User: The target is an HPt domain-containing protein from Paracoccaceae: MAQVSRLRCDEAMALDPARLVVLYAELGQDAAERVISAAMEDLAGHLNMLEDAATIGHRTRLRRTIAEICVLAEQVGLTSMVRVARHLAQCVEQDDPIAQSAVMARLGRIAERSLTEVWDLGDLSS

The starting binder is a nanobody: QVQLVESGGGLVQAEGSLRLSCLVSGDIFDDYIKGWYRQAPGKQREFVARIYLDGSIKYADSVRGRFTISKDNSKKTLYLQMGSLQPEDTAVYYCRLIRFRSYWGQGTQVTVSS

Backbone model:
Amino acid sequence: MAQVSRLRCDEAMALDPARLVVLYAELGQDAAERVISAAMEDLAGHLNMLEDAATIGHRTRLRRTIAEICVLAEQVGLTSMVRVARHLAQCVEQDDPIAQSAVMARLGRIAERSLTEVWDLGDLSS
Amino acid sequence: QVQLVESGGGLVQAEGSLRLSCLVSGDIFDDYIKGWYRQAPGKQREFVARIYLDGSIKYADSVRGRFTISKDNSKKTLYLQMGSLQPEDTAVYYCRLIRFRSYWGQGTQVTVSS
């Protein structure tokens, strides 16, 4: 019941603004944006490494890269991304390539949407 | 040196049309999420339309069906075709590129008279 209503938000809106609000408050606009930009750049690099590892079927690289994505996503409050990345880790451990492919596609969509939400929060907050 | 330069704003009567352009200098146009935002007097800047990297498009509910976002990668230009304009669409319109960083244009004024 209530879960169904909340699940409609997970693909578009799910970040924890508290992490970013604290970052802006502690560092100021310019410094916070530099930290966020660096984290997003690192995250994008790891998403590319994830795709590469999946293409060649390298399970050890898959596990490591997923763990690093979780750490980076947590740093900027991307809670849906963390949840989906953990789901992907489960698919890899269960050796379920159909689910793995579907969850990787979902992760890519959430990552792209998260970029706009992160920057919108920083620009639109007062 | 990334610059976003909007043009095409102006004064138009209600129900009229305008086409905004955003020329992007620098080698980032193809790889960034592209969007239009606007800020009416006394209001917060708000989202209008966006093209994601996979080509999918999103519009704010208030402009859906009236505005069309498009791009030309060879010209490094983002467009906003605005139709059925109303006085409530009066705002400064901003071009924006988003990925690891966020870049804004300087804005172009659109004024819709009744």

How does it sit?

Expert: It lies mainly along the target's helical stretch from E112 to D123, numbering each chain sequentially. The binder's CDR1 and CDR2 gather around E112, R50 and R96 form salt bridges with D120, and CDR3 covers W119 and reaches M40, E41 and A44. All structures and effects on binding here are computed, not measured.

User: What does Y to R at binder position 52 do?

Expert: Predicted binding is weaker. In CDR2, Y52 rests against the target's E112 and R113. Arginine may be repelled by R113, but the variant has no reliable placement to confirm that.

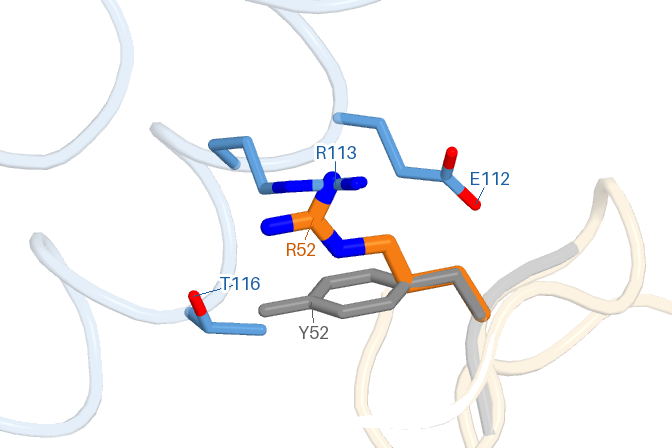
Y to R at 52, overlaid on the earlier pose near E112, R113 and T116, with the old side chain gray, the new orange and target residues blue. In every panel, a dashed line is a polar contact in that particular model; some don't hold up in repeat predictions, and the text doesn't count them.

User: And D to T at position 54?

Expert: It is predicted to be deleterious. Removing this CDR2 charge near the target's E112 might seem helpful, but the pose becomes uncertain, leaving the result unexplained.

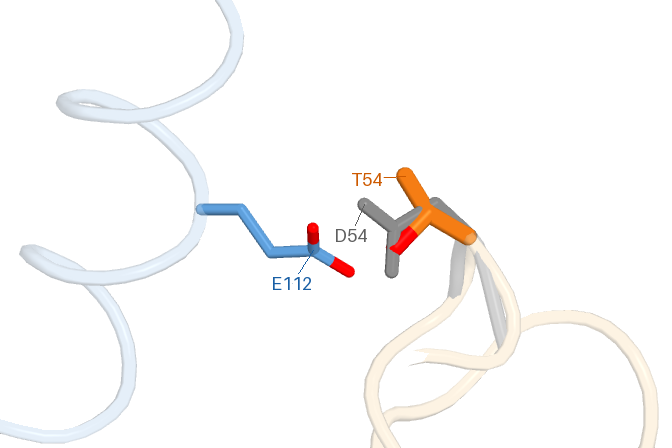
D to T at 54, overlaid on the earlier pose beside E112.

User: D to S at position 30?

Expert: This is predicted to be neutral, so the starting design stays. Neither residue at this CDR1 position keeps a steady hold on the target.

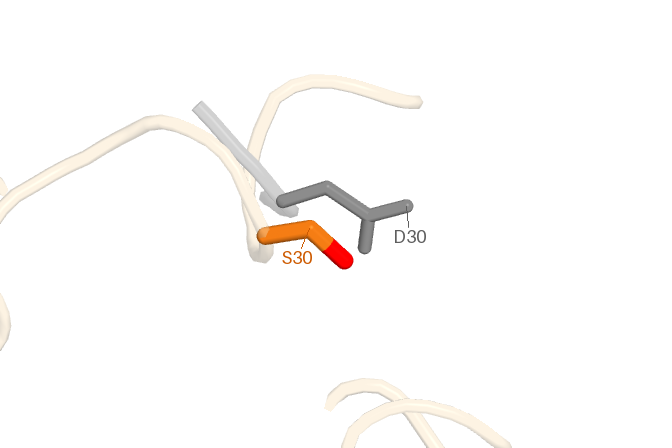
D to S at 30, with no target residue close enough to draw.

User: What about I to Y at position 98?

Expert: Predicted binding weakens. I98 in CDR3 nestles against the target's L115, T116 and W119. A bulky ring may not fit there, though the variant cannot be placed reliably.

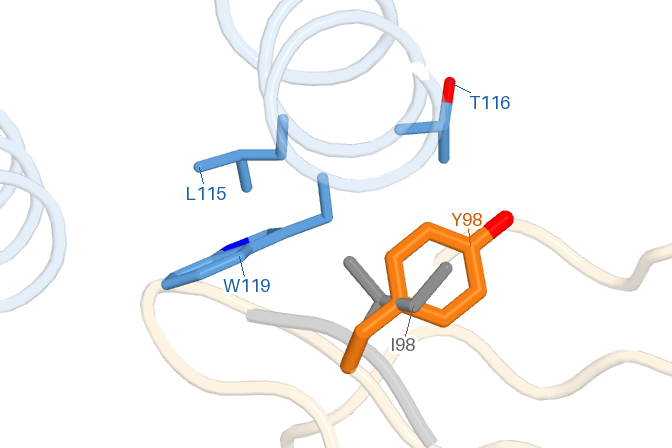
I to Y at 98, overlaid on the earlier pose by L115, T116 and W119.

User: L to T at position 53?

Expert: Predicted binding is stronger, making this the running best. This CDR2 position keeps its packing and backbone hydrogen bond with the target's E112, and threonine adds a side-chain hydrogen bond. That seems to outweigh the binder's R96 losing contact with W119.

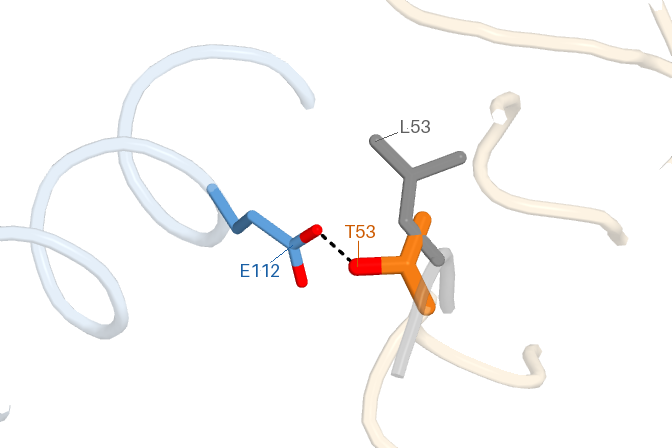
L to T at 53, beside E112.

User: How about I to T at position 33 with F to A at position 100?

Expert: The pair is predicted to be beneficial, and both carry forward. In CDR1, T33 hydrogen-bonds to the target's E112, where isoleucine only packed. In CDR3, A100 trades a backbone hydrogen bond to S37 for one to W119 and touches M40 as well as E41. The binder's D54 also gains a salt bridge with R113. Neither change can be credited alone.

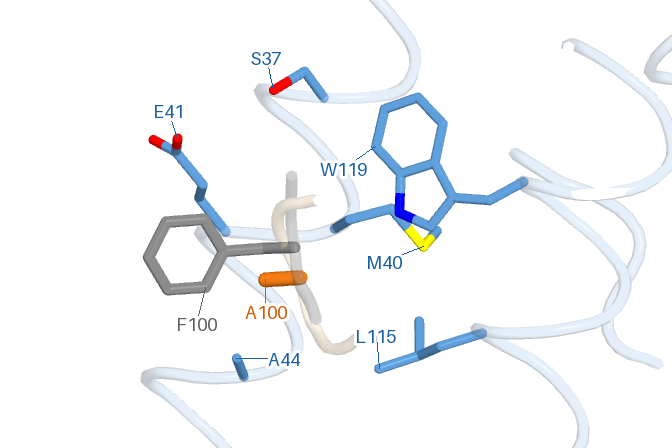
F to A at 100, near S37, M40, E41 and W119.

User: R to F at position 99?

Expert: It strengthens predicted binding and joins the running best. Arginine in this CDR3 position hydrogen-bonds to the target's N48. Phenylalanine instead lies against A44, E112 and L115, keeping the backbone bond to W119. The ring probably suits this largely nonpolar patch between helices.

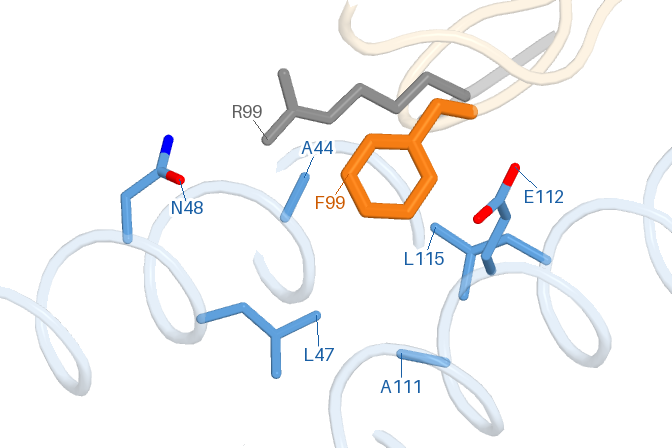
R to F at 99, among A44, N48, E112 and L115.

User: What happens with D to N at position 54?

Expert: Predicted binding is much weaker. In the running best, D54 pairs with the target's R113, whereas neutral asparagine only grazes R109. The binder's S56 also loses its hydrogen bond to R113, suggesting that the charge steadies this part of CDR2.

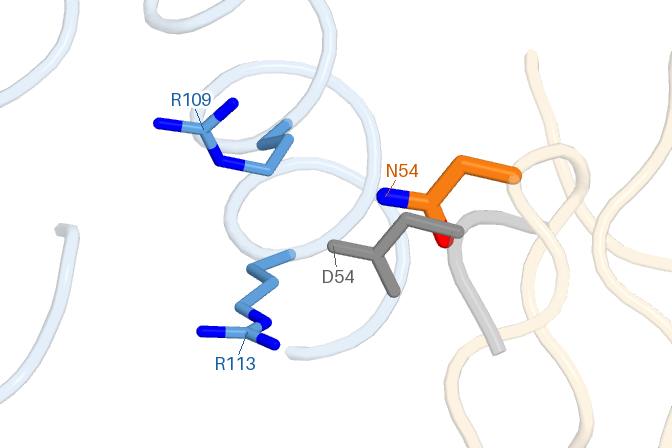
D to N at 54, near R109 and R113.

User: S to L at position 102?

Expert: This is predicted to be strongly deleterious. Both residues touch the target's W119 from CDR3, but leucine cannot make serine's hydrogen bond to D123. A small polar group probably fits better beside that acid.

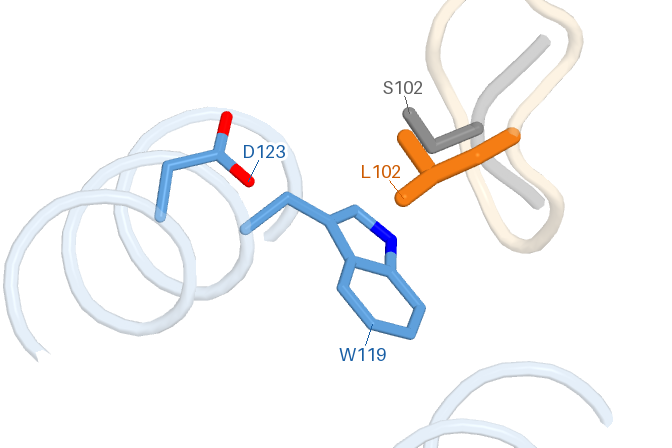
S to L at 102, beside W119 and D123.

User: T to I at position 53?

Expert: Predicted binding becomes far weaker. Isoleucine retains the packing and backbone bond with the target's E112 but loses the side-chain hydrogen bond. Together with the earlier leucine, this points to threonine's hydroxyl as the useful feature.

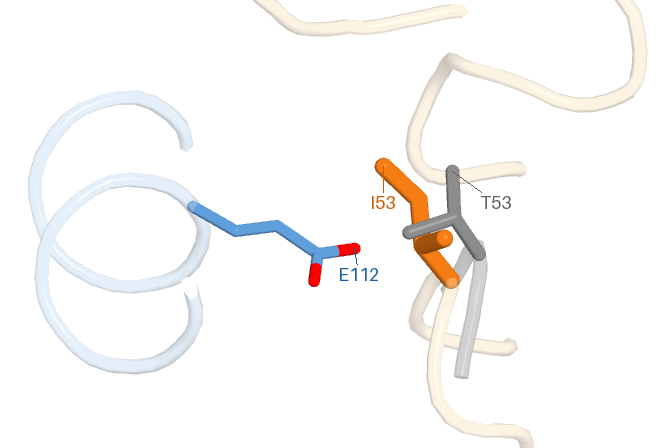
T to I at 53, beside E112.

User: And R to E at position 50 with Y to R at position 52?

Expert: Together they are predicted to be highly deleterious, and the pose is no longer dependable. R50 in CDR2 pairs with the target's D120, so glutamate could bring like charges together there, as arginine at 52 could near R113. Their shares of the loss are unclear.

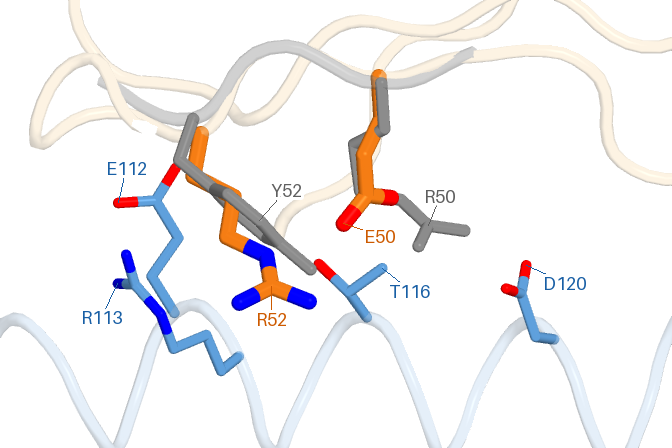
R to E at 50 and Y to R at 52, overlaid on the earlier pose near E112, R113, T116 and D120.

User: Y to Q at position 52?

Expert: Predicted binding is much weaker. Glutamine touches the target's E112 but not R113, and the binder's D54 and S56 lose their bonds to R113 too. Since arginine also does poorly here, the flat ring may be what holds R113 in place.

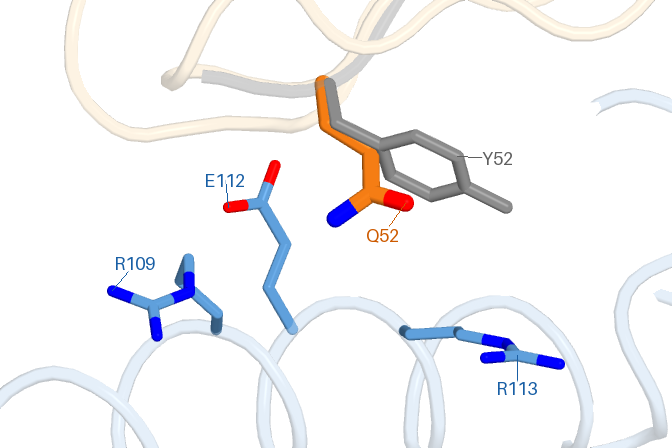
Y to Q at 52, with the old binder overlaid on the new pose near R109, E112 and R113.

User: F to M at position 99?

Expert: The change is predicted to be deleterious. Methionine keeps the target's L115 and the backbone bond to W119, but loses A44 and E112. A flexible chain apparently covers this patch less well than a ring.

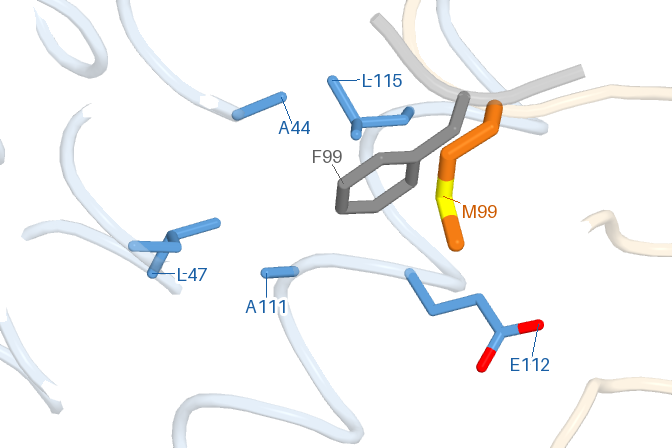
F to M at 99, near A44, E112 and L115.

User: What about I to G at position 98 with A to F at position 100?

Expert: Predicted binding is far weaker, with no trustworthy pose. Glycine removes the side chain lying on the target's T116 and W119, while phenylalanine adds bulk where alanine just brushes the surface. Either could be responsible.

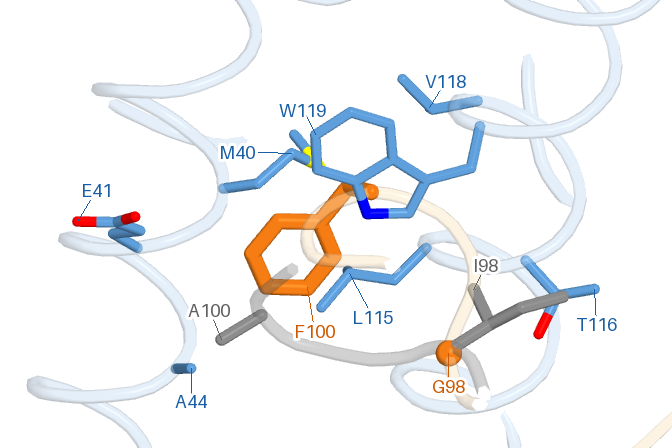
I to G at 98 and A to F at 100, overlaid on the earlier pose near M40, E41, T116 and W119.

User: T to K at position 33 with A to I at position 100?

Expert: This pair is predicted to be strongly deleterious. T33 hydrogen-bonds to the target's E112 and T116, and lysine may be too long to replace it, despite complementing E112's charge. Isoleucine could also crowd position 100. With the pose uncertain, the cause stays open.

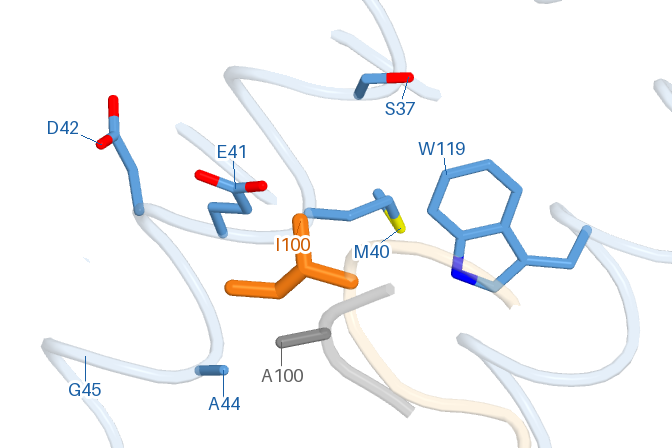
A to I at 100, overlaid on the earlier pose near M40, E41, A44 and W119.

User: I to T at position 98?

Expert: Predicted binding is stronger, and this becomes the running best. Threonine still rests on the target's W119 and now hydrogen-bonds to T116, which isoleucine only touched. A compact, branched side chain with a hydroxyl seems to serve both neighbors.

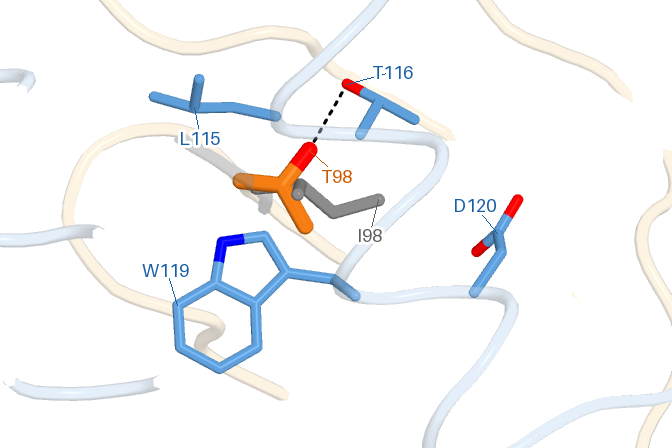
I to T at 98, near T116 and W119.

User: R to I at position 50?

Expert: It is predicted to be neutral, so the running best keeps arginine. Isoleucine loses the salt bridge to the target's D120 and hardly reaches T116, while the binder's F99 shifts contact from E112 to L47. That salt bridge appears dispensable here.

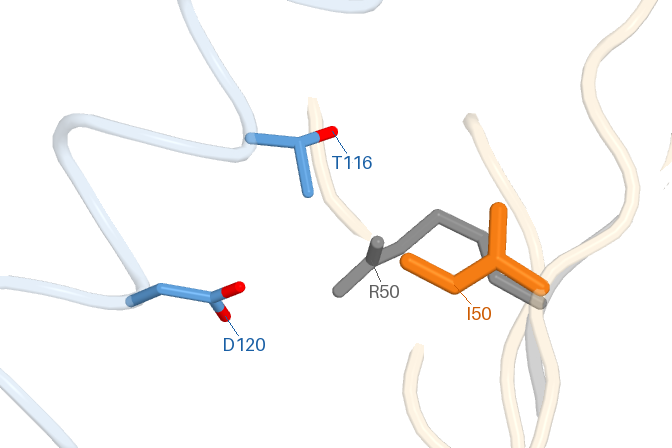
R to I at 50, near T116 and D120.

User: Which design is best overall?

Expert: The one combining I to T at positions 33 and 98, L to T at position 53, R to F at position 99 and F to A at position 100. Its modelled interface is confident, and its predicted binding is much stronger than the starting design's.

Its sequence is: QVQLVESGGGLVQAEGSLRLSCLVSGDIFDDYTKGWYRQAPGKQREFVARIYTDGSIKYADSVRGRFTISKDNSKKTLYLQMGSLQPEDTAVYYCRLTFARSYWGQGTQVTVSS

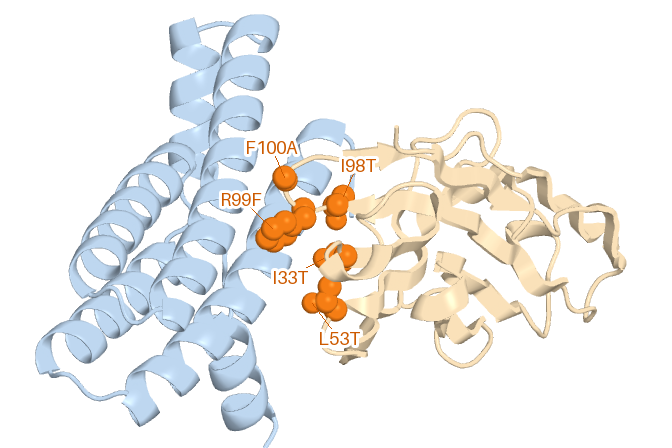
The final complex, with the target pale blue, the binder pale orange and side chains differing from the start as orange spheres.

User: What does this target want from a binder?

Expert: The predictions favor small hydrogen-bonding side chains along the target's helix: the binder's T53 at E112, T98 at T116 and S102 near W119 and D123. They favor rings at 52, against R113, and at 99, against A44 and L115, plus a negative charge at 54 facing R113. T33 and A100 are supported only as a pair. The binder's Y37 and R96 hold D120 in the model but are untested, while position 50 tolerates isoleucine.

They argue against purely nonpolar side chains at 53 or 102, a ring at 98, removing the charge at 54, and replacing the rings at 52 or 99 with flexible chains.